# Interface variants of a minibinder against holo-[acyl-carrier-protein] synthase

The target is a clostridial holo-[acyl-carrier-protein] synthase, the enzyme that attaches phosphopantetheine to acyl carrier protein. The site consists mainly of β-strands, with hydrophobic side chains bordered by polar and charged ones.

Target sequence: MILGIGMDLCQIDRMEKALARPRFLERIYTPEEQARILSAANEKRRHEIAAGLFACKEAVSKALGTGMSGFGFSDISVLPDSLGKPVCTLSGKALEHFRAIGGESIFVTITHESGMAAATAVIEGGTRP

The binder has 63 residues and faces the site with two helices.

Starting sequence: SFDLLGYFNAQVQALLKKYDDQDYGGLSAFEKFEKARKEFKKKEKRMEALLAALKEEQRRAAQ

The predicted pose of the binder on its target:
Amino acid sequence: MILGIGMDLCQIDRMEKALARPRFLERIYTPEEQARILSAANEKRRHEIAAGLFACKEAVSKALGTGMSGFGFSDISVLPDSLGKPVCTLSGKALEHFRAIGGESIFVTITHESGMAAATAVIEGGTRP
Amino acid sequence: SFDLLGYFNAQVQALLKKYDDQDYGGLSAFEKFEKARKEFKKKEKRMEALLAALKEEQRRAAQ
Repeated sequence: MILGIGMDLCQIDRMEKALARPRFLERIYTPEEQARILSAANEKRRHEIAAGLFACKEAVSKALGTGMSGFGFSDISVLPDSLGKPVCTLSGKALEHFRAIGGESIFVTITHESGMAAATAVIEGGTRP
Repeated sequence: SFDLLGYFNAQVQALLKKYDDQDYGGLSAFEKFEKARKEFKKKEKRMEALLAALKEEQRRAAQ
């Protein structure tokens, strides 16, 4: 059953100032996500990846029902699978909360269009007691 | 689940495409984002209402 849904929208251009701050990159993204952002072909693509991941983490936190309360952005990892589809995995306190609400699966999408990045997250799980 | 995710993703894509530069050439990037954010907020509220309805159905079934 559906346990939570979240959505978020991020302006891609805001990543220019945000990524100029080293602490932002290190605080928001996991090491693998950072490598992906930094290996992008150009600054435009770097900003798109970063904005998409940021929006996705916000959407997941909303789907958990907490926002980013009690855990960090790096507790939410979003990396592409072999087909390029974003896959979300949780760690630390985000994973603890996911399990506490009866979470079994989490699905995400990321879209870039018109200078904006948007993400949607759905959490499924919980057979009825 | 996967159908619901796809449905909302398609809704968001259609929303954002309205703000293609060709269609809104007179607006700044900030103005485009603020208009899109207001419409996006409406879709988010519809999503929250759907979730609330699903959870109410669950609550009734648990009586």

All structures are modelled, and every statement about binding rests on prediction rather than measurement. Each design adds two mutations to the reference, the best sequence so far, and is compared with it. Residues belong to the binder unless assigned to the target.

## The central strands

Design 1 combines N9L and A36L, and computed binding goes down sharply. In the reference, Asn9 on helix 1 lies against target Thr109, and Ala36 on helix 2 against target Met116. The variant cannot be placed reliably, so crowding by the leucines is only a possibility.

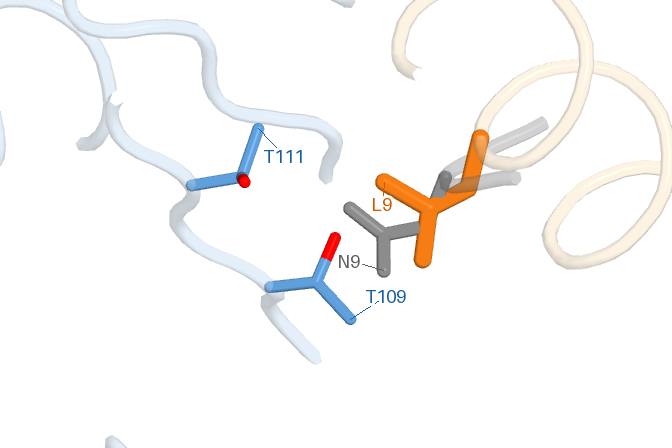
N9L beside target Thr109 and Thr111, with the old side chain in gray, the new one in orange and target residues in blue. These views use one predicted model apiece and draw its polar contacts as dashes; the text goes by what most predictions agree on, which may be fewer bonds.

In design 2, S1K with F40M is predicted to be strongly deleterious. Ser1 only grazes the target, and lysine makes no lasting contact. Met40 on helix 2 keeps the phenylalanine's partners, target Met7, Asp8 and Leu9, while Phe8 gains contacts. These changes do not explain the loss, although a flat ring may cover the strand better than a flexible chain.

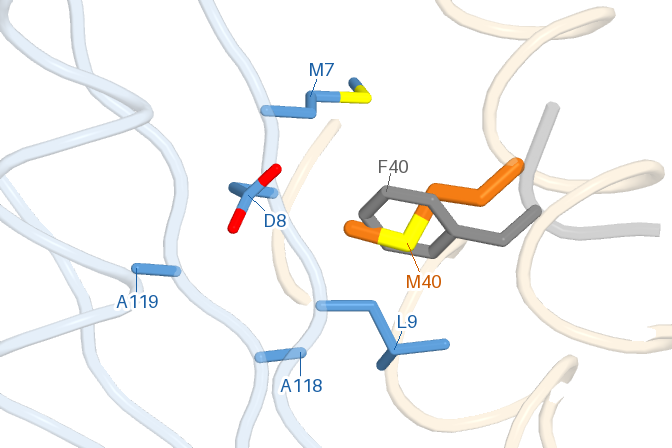
F40M with target Met7, Asp8 and Leu9.

Design 3, carrying F40Y and K55W, is computed to be highly unfavorable. It adds a hydroxyl to the Phe40 ring and replaces a lysine that touches target Leu3 and hydrogen-bonds to its backbone. No dependable model of the complex results; either a buried hydroxyl or the bulky tryptophan could be responsible.

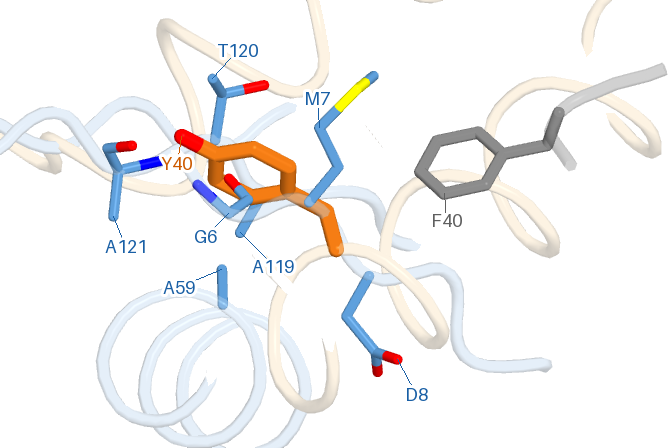
F40Y laid onto the reference pose, near target Met7, Asp8 and Thr120.

## The polar edge

With F30D and R37K, in design 4, computed binding goes up. Phe30 on helix 2 only brushes target Gln11, whereas aspartate hydrogen-bonds to it, suggesting that a polar group suits this edge. Position 37 stays in marginal contact with target Leu9, and Tyr19 now rests on target Met116. This design becomes the reference.

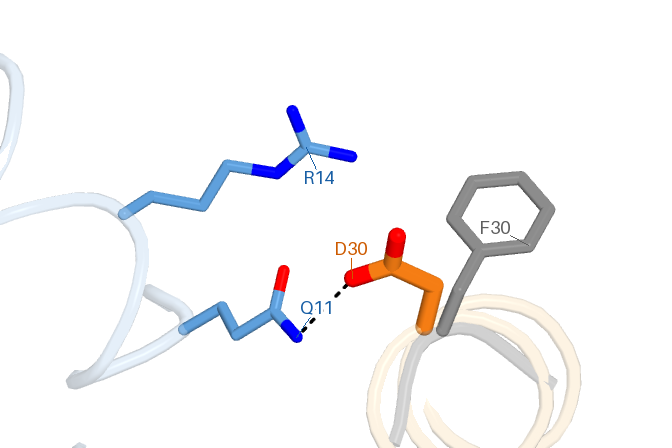
F30D with target Gln11 and Arg14.

Design 5 introduces D20R and L51A and is predicted to be beneficial. Asp20 on helix 1 places a negative charge near target Glu113. Arginine turns this likely repulsion into a salt bridge and keeps the backbone hydrogen bond to target Ser114. On helix 2, Ala51 retains target Ile5 but gives up target Ile2 and Gly4, while Phe8 settles against target Ile5, Thr120 and Val122. Both mutations are carried forward.

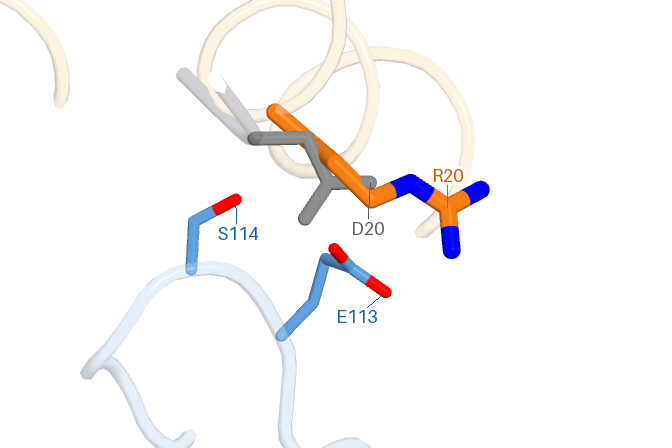
D20R with target Glu113 and Ser114.

Y19Q and R20L make up design 6, for which computed binding goes down. Gln19 loses the tyrosine's contact with target Met116, and Leu20 touches target Ser114 but forms neither the salt bridge nor the backbone hydrogen bond. Either loss could account for the result.

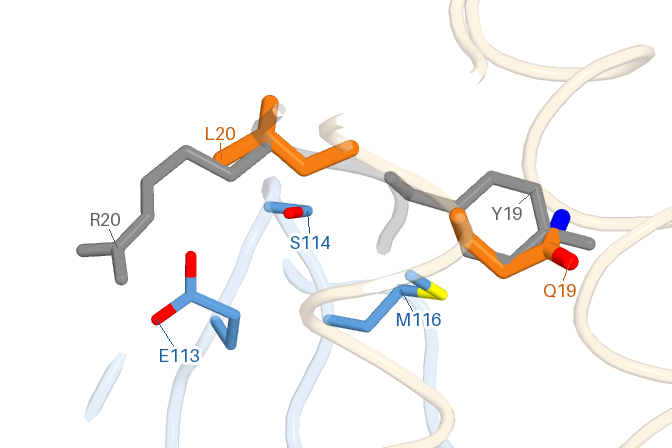
R20L and Y19Q with target Glu113, Ser114 and Met116.

Design 7 pairs R20T with F33H and is computed to be very unfavorable. Threonine hydrogen-bonds to target Ser114 but cannot offset the charge of target Glu113. On helix 2, Phe33 spans target Leu9, Cys10, Gln11 and Met116; the smaller, more polar histidine keeps only the latter two, probably leaving hydrophobic surface less well covered.

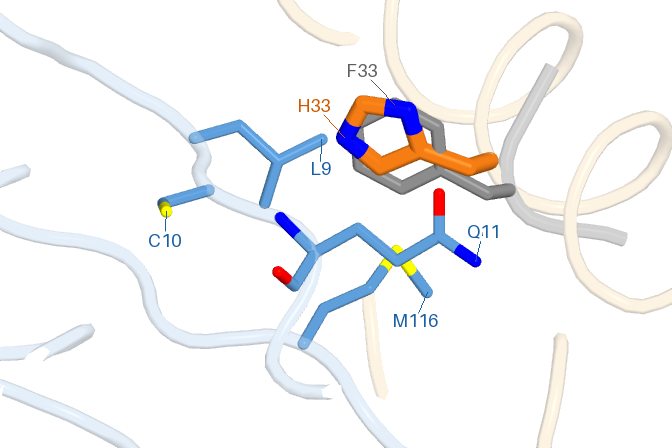
F33H with target Leu9, Cys10, Gln11 and Met116.

## The face of helix 1

In design 8, L5E with A29V is predicted to be neutral, and design 5 remains the reference. Leu5 lies across target Phe107, Val108, Thr109, Thr120 and Val122. Glutamate preserves packing with target Phe107, Thr109 and Val122 and makes a backbone hydrogen bond to target Thr120, which may compensate for its polarity. Position 29 stays at the fringe, near target Gln11 and Asp13.

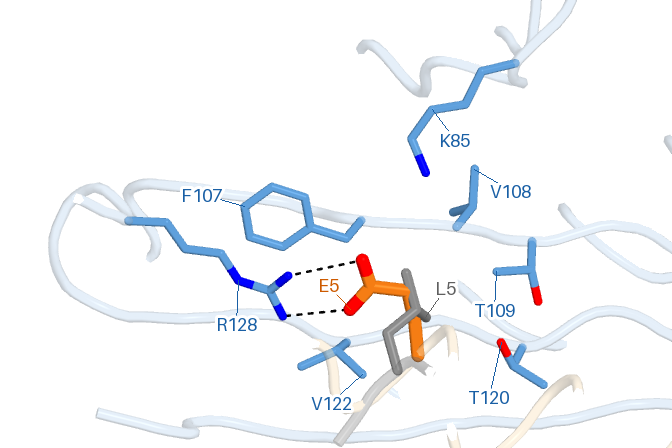
L5E with target Phe107, Thr109, Thr120 and Val122.

K17L and E34W, in design 9, leave computed binding essentially unchanged and are not retained. Leucine leans on target Glu113 as lysine does, suggesting that charge matters little at position 17. Glu34 scarcely reaches target Arg14, and tryptophan finds no stable partner.

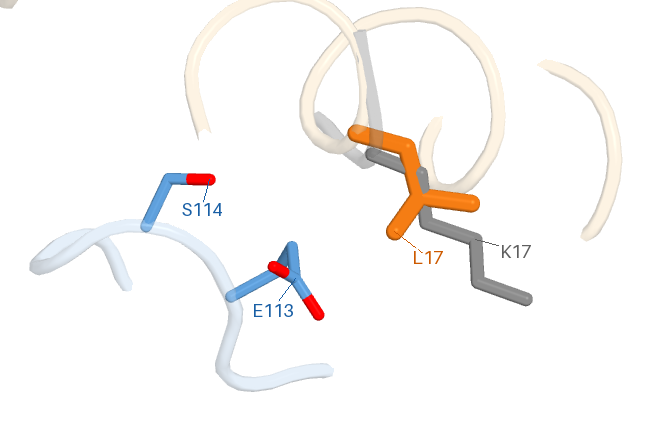
K17L with target Glu113 and Ser114.

Design 10, with L5R and A36G, is predicted to be deleterious. Arg5 gains a salt bridge to target Glu124 but loses target Val108, Thr109 and Thr120. Gly36 lacks the methyl group that meets target Met116 and may also loosen its helix. Leu16 loses its contacts with target Leu9 and Ser114 as well, and the new ion pair apparently cannot make up the difference.

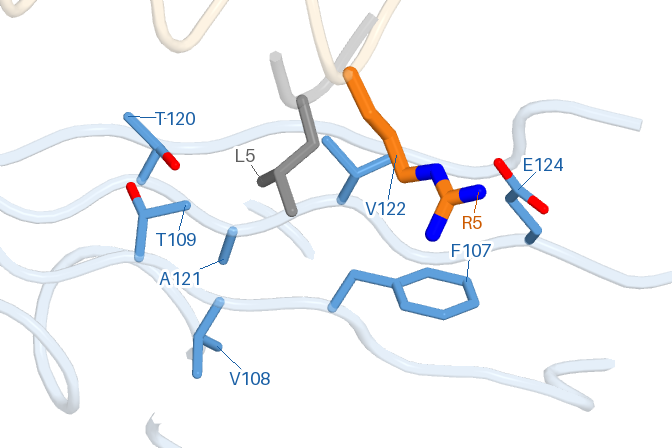
L5R with target Phe107, Val122 and Glu124.

For design 11, F8S with R20A, computed binding goes down steeply. The mutations remove the ring that covers target Ile5, Thr120 and Val122, along with the charge that pairs with target Glu113. The variant's position on the target is uncertain, so its new contacts cannot be described.

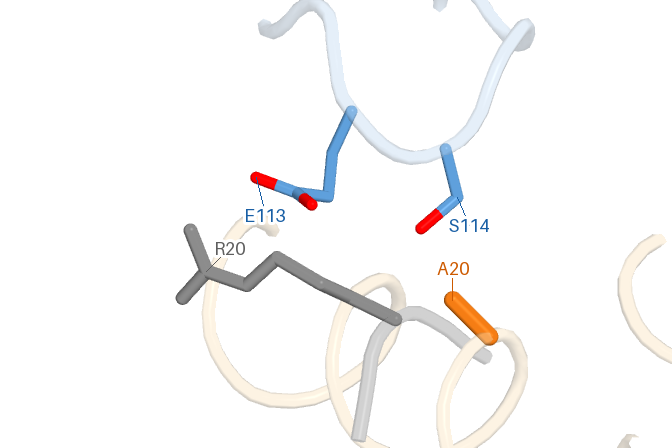
R20A laid onto the reference pose, near target Glu113 and Ser114.

Design 12 carries R20Y and M47T and is computed to be strongly unfavorable. Tyrosine rests against target Ser114 with no salt bridge, and Leu16 loses its backbone hydrogen bond to that serine. Thr47 keeps the methionine's contact with target Met7 and adds target Ile5. The contacts point toward position 20, although β-branched threonine may also destabilize helix 2.

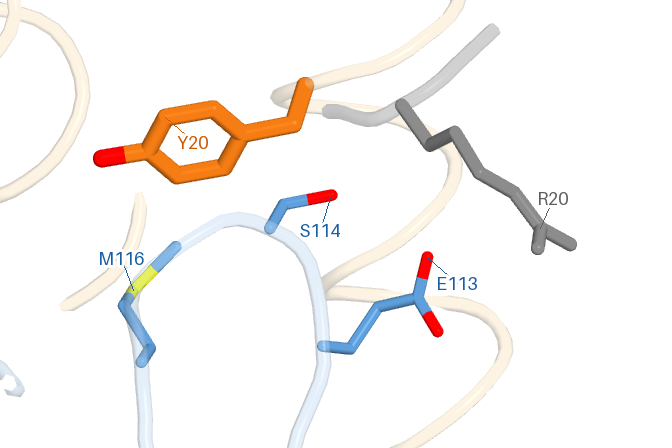
R20Y with target Glu113, Ser114 and Met116.

L16A with E48V, design 13, is predicted to be severely deleterious. Leu16 normally fits among target Leu9, Glu113 and Met116, and Glu48 on helix 2 touches target Ile5. No trustworthy pose emerges, but alanine is plausibly too short to fill the leucine's space.

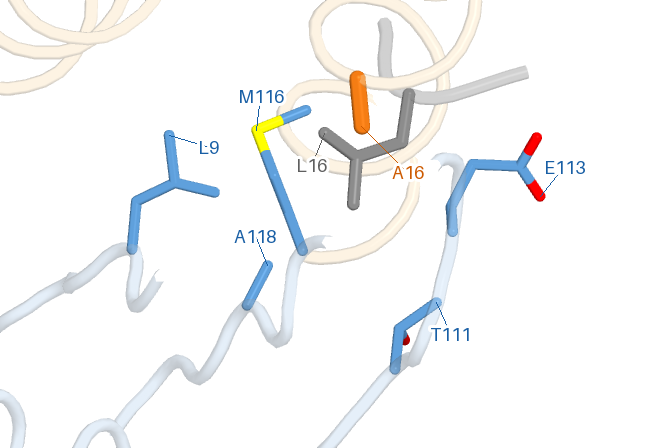
L16A with target Leu9, Glu113 and Met116.

## Along the target's N-terminal strand

Design 14 combines F8A and K43L, and computed binding goes up. Ala8 only skims target Ile5 and Thr120, where phenylalanine packs fully, but Leu4 now reaches target Ile5. Lys43 on helix 2 has no persistent contact, whereas leucine meets target Met7. This hydrophobic contact may outweigh the loss of the ring, or the ring may simply be dispensable. The design becomes the reference.

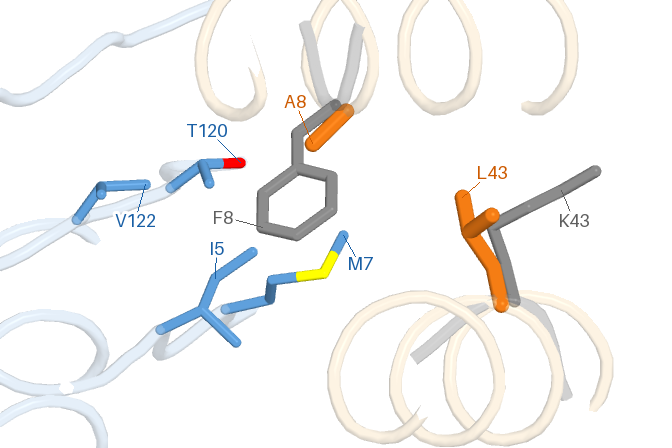
F8A and K43L with target Ile5, Met7, Thr120 and Val122.

In design 15, A36I with F40M is computed to be unfavorable. Ile36 touches target Leu9 in addition to target Met116, but Met40 holds only target Met7, releasing target Asp8 and Leu9. Leu16, Tyr19 and Phe33 also lose contacts, as might happen if isoleucine displaces its neighbors.

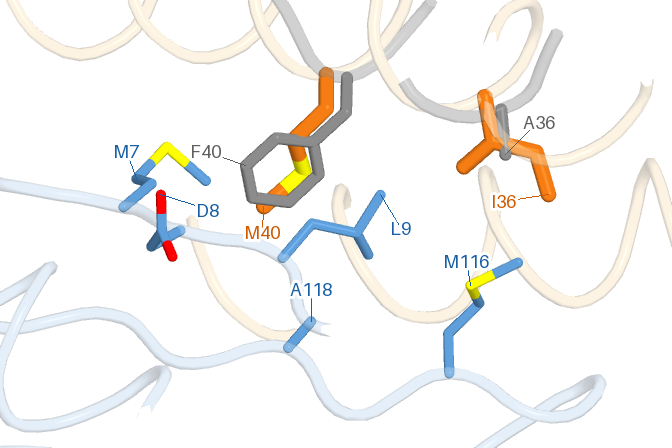
F40M and A36I with target Met7, Asp8, Leu9 and Met116.

Design 16 introduces L4E and A29T, which together are predicted to be deleterious. Leu4 on helix 1 covers target Ile2, Ile5 and Val122, and glutamate keeps only the first. Thr29 remains as peripheral as alanine, so a charge on this hydrophobic patch is the likelier cause.

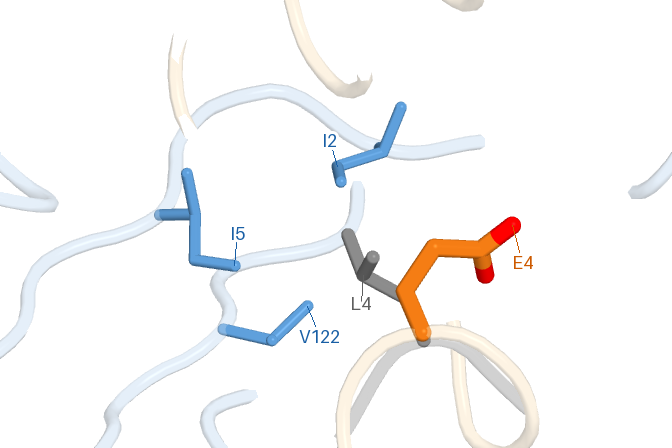
L4E with target Ile2, Ile5 and Val122.

## The whole interface

Design 14 is the best overall, with predicted binding far above that of the start. It carries F8A, D20R, F30D, R37K, K43L and L51A.

Final sequence: SFDLLGYANAQVQALLKKYRDQDYGGLSADEKFEKAKKEFKKLEKRMEALAAALKEEQRRAAQ

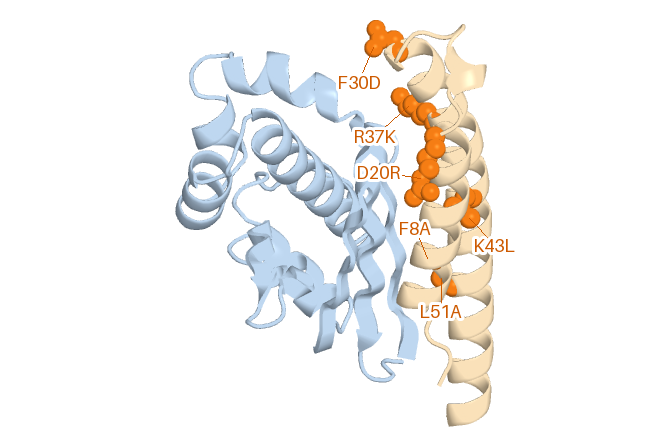
The final complex, with the target in pale blue, the binder in pale orange and side chains that differ from the start as orange spheres.

Because mutations come in pairs, preferences at single positions are inferences. The predictions favor a hydrophobic face across the target's strands: Leu4 on target Ile2, Ile5 and Val122, Leu16 and Phe33 around target Leu9 and Met116, and Phe40 and Leu43 over target Met7. Alanine appears to suit position 36, since designs with glycine, leucine or isoleucine there all rank lower. At the polar edge, the predictions favor arginine at position 20 opposite target Glu113, and a hydrogen-bond acceptor such as Asp30 beside target Gln11.

Other positions appear more tolerant: 8 and 51 accept alanine, 5 accepts glutamate, and 17, 29 and 34 can change with little computed effect. The predictions argue against removing the positive charge at position 20, replacing Phe33 or Phe40, shortening Leu16, or placing an acidic side chain at position 4.